User: Which surface of the target does this nanobody cover? The target is a probable glycine cleavage system H protein from Euryarchaeota.

Target sequence: MEIGTYSFRDNLLYSKSHEWVKIDGEIATIGIDDYSQREIGEIAYIELPAKGNNVKQFELLCQIESVKTVLDIFSPISGEIIETNEELENDPEVLNSKPYDSWICKMRILDSSEEINLMKINEYAKYIKDIIENP

Starting binder: QVQLVESGGGLVQAGGSLRLSCAASGFTDSLDIMNWFRRAPGKEREFVAAINAENDIAFYTDSVQGRFTISRDHAKNTVSLQMNSLRPEDTAVYYCAAVEIGSFTVNWYWGQGTRVTVSA

Structure prediction before any mutation:
Amino acid sequence: MEIGTYSFRDNLLYSKSHEWVKIDGEIATIGIDDYSQREIGEIAYIELPAKGNNVKQFELLCQIESVKTVLDIFSPISGEIIETNEELENDPEVLNSKPYDSWICKMRILDSSEEINLMKINEYAKYIKDIIENP
Amino acid sequence: QVQLVESGGGLVQAGGSLRLSCAASGFTDSLDIMNWFRRAPGKEREFVAAINAENDIAFYTDSVQGRFTISRDHAKNTVSLQMNSLRPEDTAVYYCAAVEIGSFTVNWYWGQGTRVTVSA
Repeated sequence: MEIGTYSFRDNLLYSKSHEWVKIDGEIATIGIDDYSQREIGEIAYIELPAKGNNVKQFELLCQIESVKTVLDIFSPISGEIIETNEELENDPEVLNSKPYDSWICKMRILDSSEEINLMKINEYAKYIKDIIENP
Repeated sequence: QVQLVESGGGLVQAGGSLRLSCAASGFTDSLDIMNWFRRAPGKEREFVAAINAENDIAFYTDSVQGRFTISRDHAKNTVSLQMNSLRPEDTAVYYCAAVEIGSFTVNWYWGQGTRVTVSA
């Protein structure tokens, strides 16, 4: 789905703070979406989250540094961090070029009912259009 | 700025009921999620219940499912926790918490807590 210059995928859930999550059974894969990476500019560094940590839905997950700003990334779902994408330590710019293929971490999901607080693509598209039209 | 004030805590017998209330004020935008957490003596704070402010859909930790009910009063901007069939294990300080989710920000606001003691 395309909205202006931004693209989104229909097999994901989205938070208002522009994180995506892909749910496969008890495992959540987390990244930043195309809106986030375009708005923050060229990404120079990411501080990956620590394996074994438990993170509550909407708590701080990790931080990204771009040429424009430092961006906080908030967990879209509660869980335990079981895997981190160490490629991003060397090549953080893949978050700009391939945001949907450049996952940050994987979690074992603590509470799947929290999905109700996230948006599917059609609801997220409305939210993005509202942001663009009311800056 | 944002203030959350809990009330309704106290001493109650096991099997009894108690209703907690939380008044929210001072927010600049709408709050997205209203929560109750609790901290039992010697333990870490744990999630109890939440309600989504847009659709009033609630969710609960397993140990309180079917006994506790979270609800909102939109006119008074309050959130309540009806606690039924109370057990000694429910003894804790209960905290109201609110989440405000923005485009690149998430803000958590916490009340000071209200004590609930459930006696055998």

Expert: It covers a patch that includes the target's Lys16 to His18, helical residues between Tyr35 and Ile40, the loop around Phe58, strand residues Leu71 and Phe74, and the helix bearing Ile116 and Asn117. Numbering runs sequentially along each chain, without an antibody scheme. All structures and changes in binding here are computed, not measured. Each round is compared with the running best, initially the starting binder.

User: Does tryptophan in place of the binder's Glu54 favour binding or disfavour it?

Expert: It is predicted to disfavour it. In CDR2, Glu54 lies near the target's Glu123, another negative charge. Tryptophan removes that pairing and rests against target Asn117, but contacts shift elsewhere: some form, while binder Phe47, Phe59 and Phe104 each lose one. Those losses may outweigh the gains.

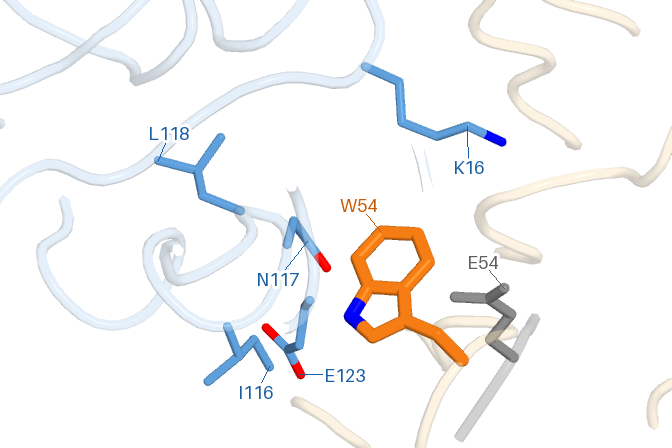
Tryptophan (orange) in place of Glu54 (gray), with target Asn117 and Glu123 in blue. In every panel, a dashed line is a polar contact in that particular model; some don't hold up in repeat predictions, and the text doesn't count them.

User: How should phenylalanine in place of Val106 rank against the running best?

Expert: Far below it in predicted binding. This CDR3 valine sits against the target's Phe58 and Phe74. With phenylalanine, no reliable bound arrangement emerges, which suggests there is too little room for another ring.

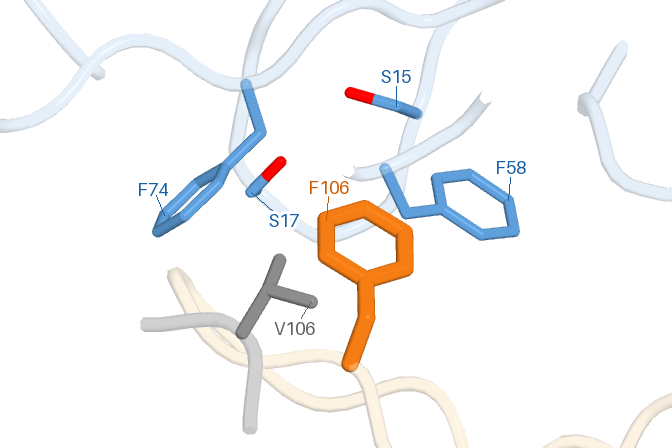
Phenylalanine in place of Val106, with target Phe58 and Phe74.

User: With proline in place of Ser103, does the binder hold more tightly or more loosely?

Expert: Much more loosely, by prediction. Ser103, in CDR3, makes two hydrogen bonds to target His18, one involving backbone. Proline has neither a hydroxyl nor a backbone NH to donate, and it only grazes His18 and its neighbours.

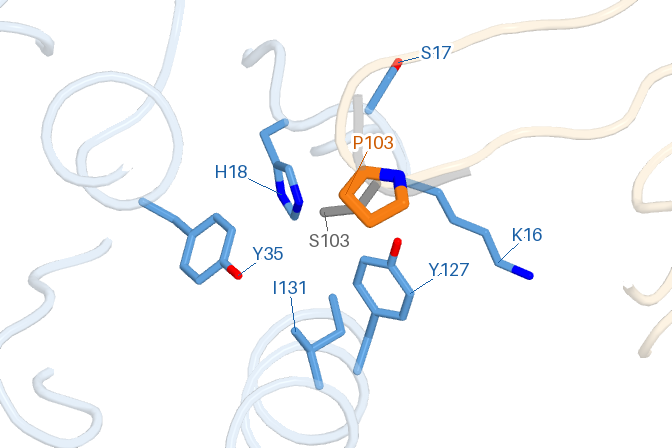
Proline in place of Ser103, with target His18 and Tyr127.

User: How is binding affected by tyrosine in place of Phe104?

Expert: Negatively, as modelled. This CDR3 ring nestles among the target's His18, Tyr35, Ser36, Glu39, Ile40 and Leu71. Tyrosine makes only glancing contacts, perhaps because its added hydroxyl keeps the ring from settling into the pocket.

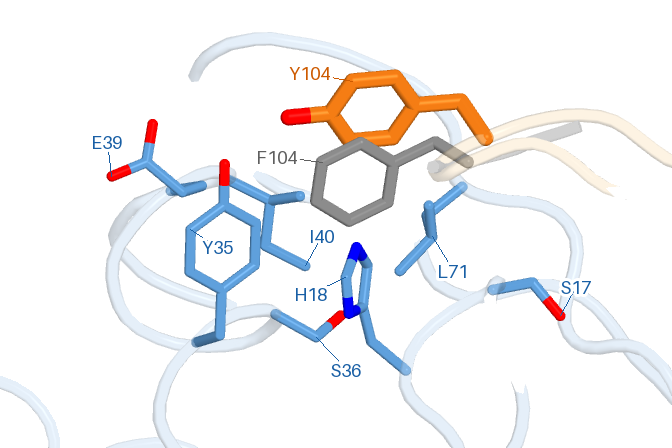
Tyrosine in place of Phe104, with target Tyr35, Glu39 and Leu71.

User: So if I put tryptophan in place of Ile101, does binding go down?

Expert: Yes, predicted binding drops sharply. Ile101, in CDR3, lies against the target's Lys16 and Phe58. The much larger indole may not fit there, though the variant yields no dependable complex to inspect.

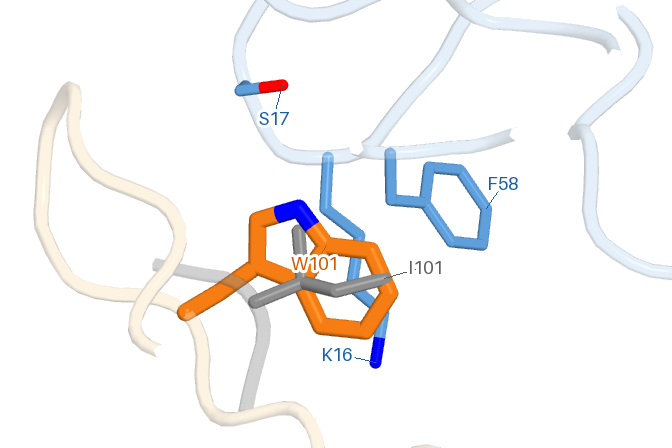
Tryptophan in place of Ile101, with target Lys16 and Phe58.

User: Hypothetically, would alanine in place of Ile33 make the binder worse or better?

Expert: Worse, according to the prediction. From CDR1, isoleucine reaches both Phe58 and Asn117 on the target. Alanine keeps no lasting contact, probably because a single methyl cannot span the gap.

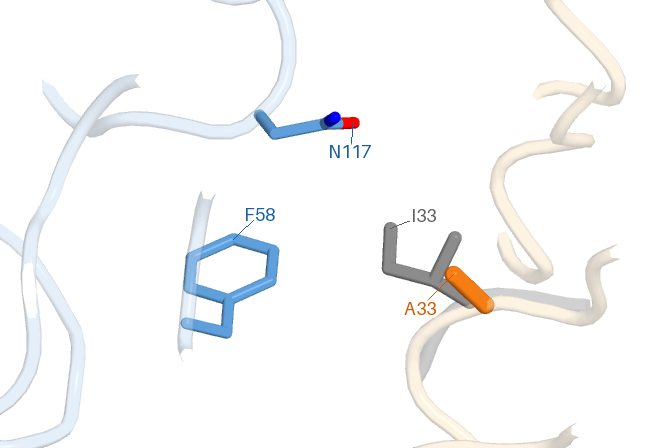
Alanine in place of Ile33, with target Phe58 and Asn117.

User: Does tryptophan in place of Val106 favour binding or disfavour it?

Expert: It strongly disfavours predicted binding. Valine fits against target Phe58 and Phe74, whereas this variant, like the phenylalanine one, cannot be placed on the target with any certainty. Crowding is again the likely cause.

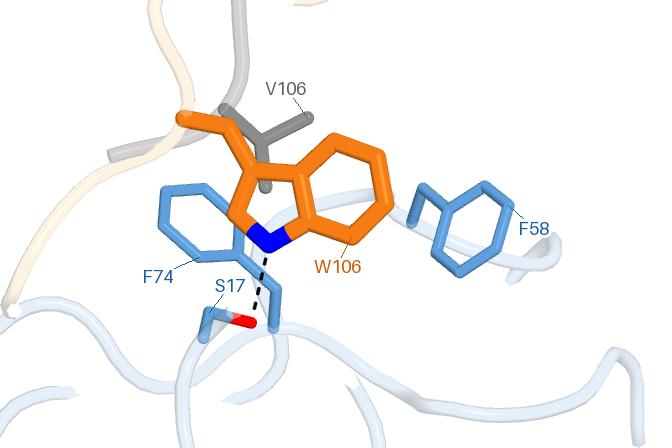
Tryptophan in place of Val106, with target Ser17, Phe58 and Phe74.

User: Where does arginine in place of Ile57 rank against the running best?

Expert: Below it in computed binding. The binder's Ile57, in CDR2, makes a hydrophobic contact with target Ile116. Arginine only brushes that residue, and a flexible, charged side chain is plausibly a poor partner for it.

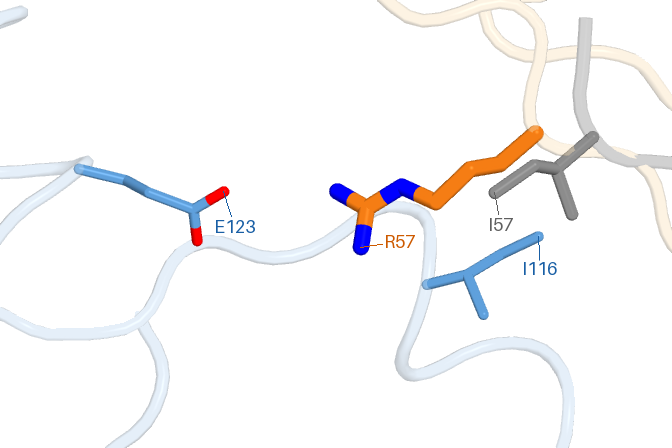
Arginine in place of Ile57, with target Ile116 and Glu123.

User: Is binding tighter or looser with isoleucine in place of Ser103?

Expert: It is expected to be far looser. Isoleucine keeps the backbone hydrogen bond to target His18 and reaches target Ile131. However, the other bond to His18 goes, and binder Phe104 parts from target Ile40. Added hydrophobic contact apparently cannot replace the small hydroxyl.

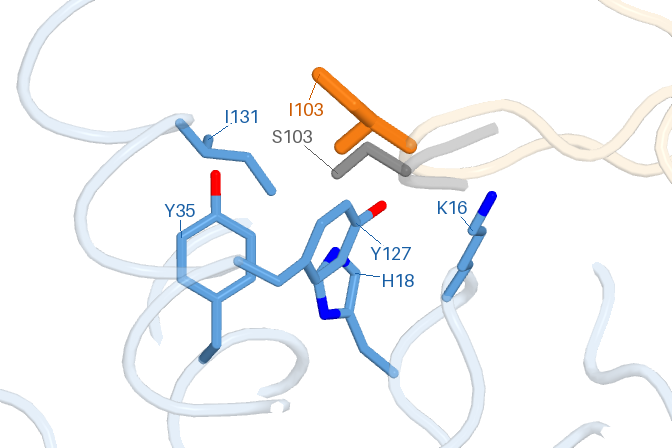
Isoleucine in place of Ser103, with target His18 and Ile131.

User: What does lysine in place of Ser103 do to binding?

Expert: It weakens it greatly, as computed. Both hydrogen bonds to target His18 disappear, and lysine merely skims the surface. Binder Phe104 again loses target Ile40, hinting that a larger residue here disturbs its neighbour.

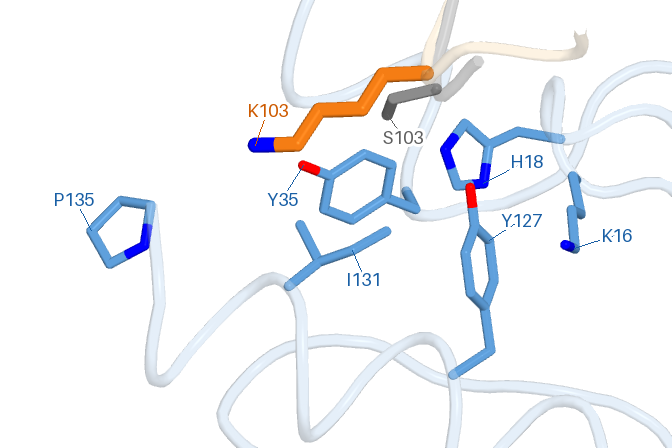
Lysine in place of Ser103, with target Lys16, His18 and Tyr35.

User: If I introduce phenylalanine in place of Ile57, does binding fall?

Expert: No, predicted binding goes up, and this variant becomes the running best. Both side chains lean on target Ile116, so the contacts alone do not explain the gain. A broad ring may cover that hydrophobic residue more fully.

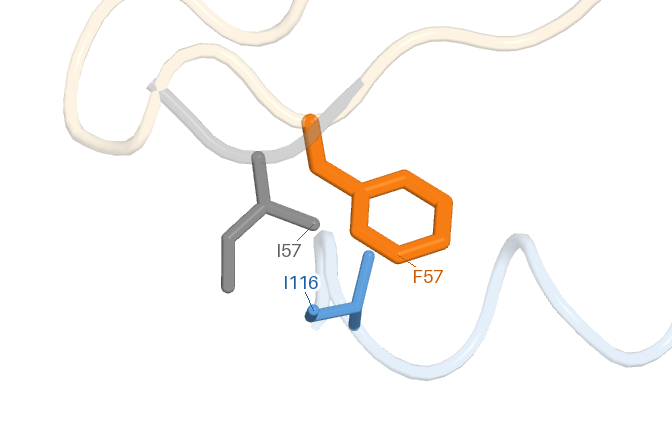
Phenylalanine in place of Ile57, with target Ile116.

User: With Phe57 carried forward, would alanine in place of Trp108 make the binder worse or better?

Expert: Far worse, as modelled. Trp108, in CDR3, lies against the target's Phe58 and Glu59 and hydrogen-bonds to the backbone of that Phe58. Alanine keeps none of this. Binder Val99 and Val106 also lose touch with target Phe58, so the tryptophan may brace the surrounding interface.

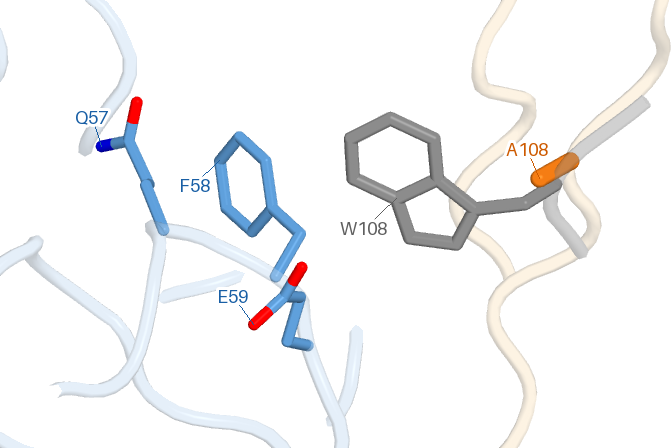
Alanine in place of Trp108, with target Phe58 and Glu59.

User: Is binding favoured or disfavoured by histidine in place of Asn52?

Expert: Heavily disfavoured, by prediction. Asn52, in CDR2, hydrogen-bonds to target Asn117, while histidine touches it without that bond. The binder's Phe59 also comes away from target Ser113 and Ile116. The compact amide seems to offer a geometry that the ring cannot match.

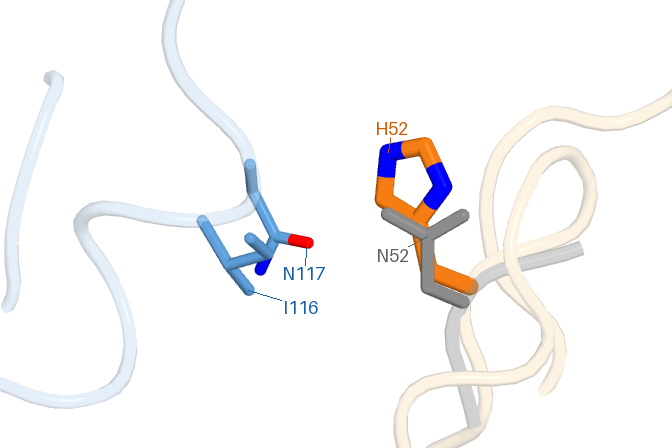
Histidine in place of Asn52, with target Ile116 and Asn117.

User: How does alanine in place of Val106 rank against the running best?

Expert: Above it in predicted binding, so Ala106 joins Phe57 in the running best. Alanine gives up target Phe58 but keeps target Phe74. Two hydrogen bonds appear nearby: one between the backbones of binder Gly102 and target Ser17, and a backbone bond linking binder Ser103 to target Tyr127. The smaller side chain may let CDR3 settle closer.

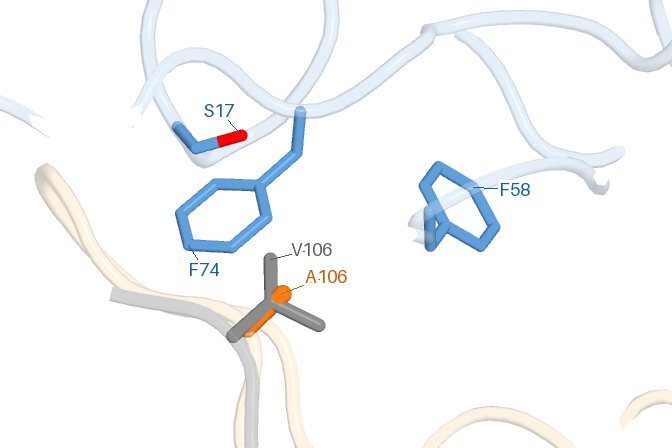
Alanine in place of Val106, with target Ser17, Phe58 and Phe74.

User: Does leucine in place of Phe104 make that design bind more tightly or more loosely?

Expert: Far more loosely, the prediction says. Phenylalanine fills the target pocket around Tyr35, Ile40 and Leu71, but leucine gives no trustworthy bound structure. Hydrophobicity alone seems insufficient without the ring's size and flat shape.

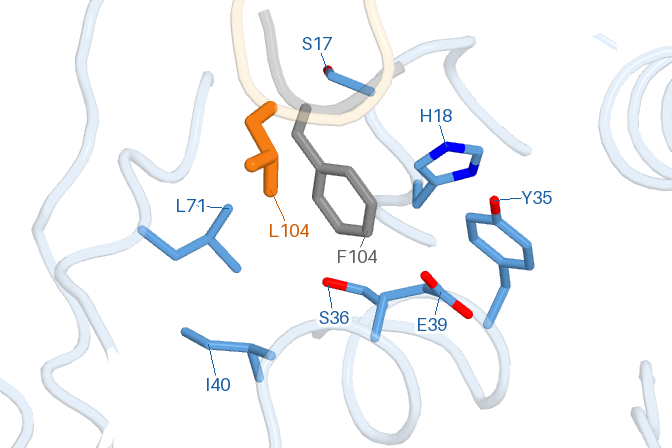
Leucine in place of Phe104, with target Tyr35, Ile40 and Leu71.

User: How is binding affected by isoleucine in place of Ala106?

Expert: Negatively, as computed. Isoleucine touches more of the target, adding Ser17 and Phe58 to Phe74, yet both hydrogen bonds that arrived with alanine vanish. This fits the idea that bulk here holds the loop away.

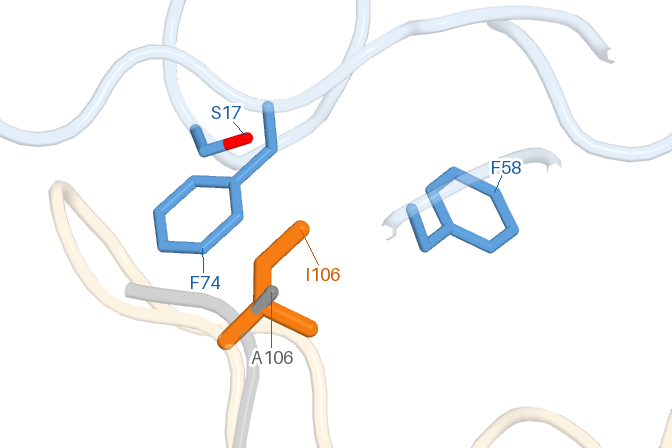
Isoleucine in place of Ala106, with target Ser17, Phe58 and Phe74.

User: If I put proline in place of Ser103 now that Ala106 is present, does binding go down?

Expert: Yes, it is predicted to drop. Proline meets target Ile131 but forfeits serine's hydrogen bonds to target His18 and Tyr127, and binder Gly102 loses its bond to target Ser17. Proline thus appears to disrupt the loop's polar contacts in either background.

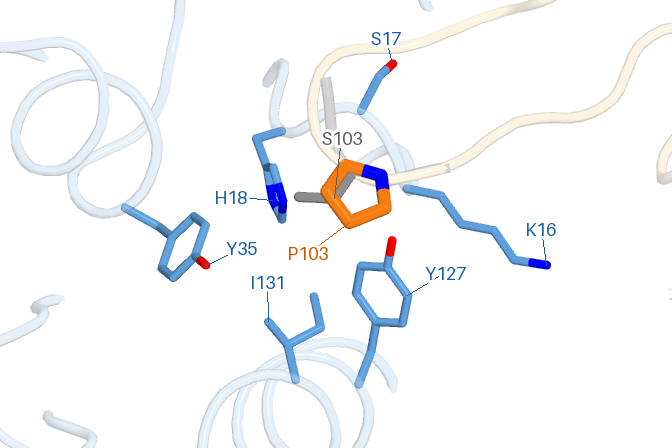
Proline in place of Ser103, with target His18, Tyr127 and Ile131.

User: Would asparagine in place of Phe104 make binding worse or better?

Expert: Worse, as modelled. Of the target pocket that surrounds phenylalanine, the small polar asparagine reaches only Leu71. The loop's hydrogen bonds to target Ser17 and Tyr127 also go, suggesting that the ring helps anchor its neighbours.

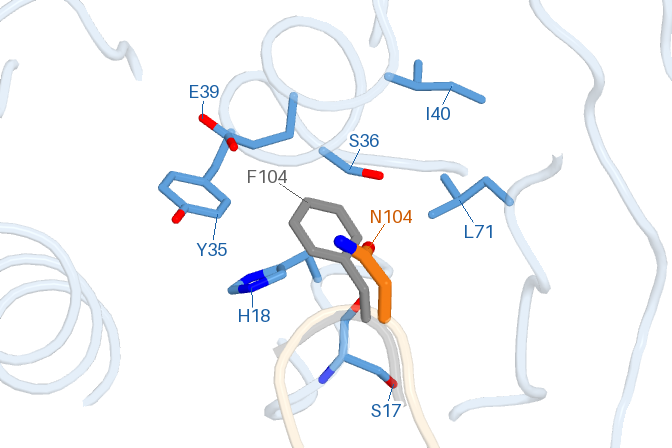
Asparagine in place of Phe104, with target Ser17, Tyr35 and Leu71.

User: Which design comes out best overall?

Expert: The one with two substitutions, phenylalanine in place of Ile57 and alanine in place of Val106. It is predicted to bind better than the starting binder, and its interface is modelled with confidence.

Final binder: QVQLVESGGGLVQAGGSLRLSCAASGFTDSLDIMNWFRRAPGKEREFVAAINAENDFAFYTDSVQGRFTISRDHAKNTVSLQMNSLRPEDTAVYYCAAVEIGSFTANWYWGQGTRVTVSA

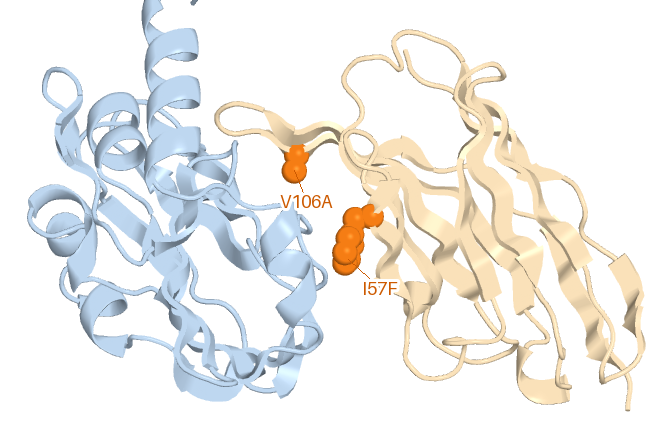
The whole final complex, with the target pale blue, the binder pale orange, and binder Phe57 and Ala106 as orange spheres.

User: What does this target want from a binder?

Expert: The predictions favour a close-fitting CDR3 with two aromatic anchors: Phe104 in the pocket by target Tyr35 and Leu71, and Trp108 on the loop bearing target Phe58. Between the anchors they favour small residues, with Ser103 hydrogen-bonding to target His18 and Ala106 apparently leaving the backbone room to approach. Isoleucines at binder positions 33 and 101 add hydrophobic contact with target Phe58. In CDR2, they favour the amide of Asn52 for target Asn117, and phenylalanine at position 57 against target Ile116.

They argue against bulk at binder positions 101 and 106, trimming 33 or 108 to alanine, and proline, isoleucine or lysine at 103. Histidine at 52, tryptophan at 54 and arginine at 57 also fare poorly, and even tyrosine or leucine cannot stand in for Phe104. On this surface, extra side-chain contact is not expected to help when it costs hydrogen bonds.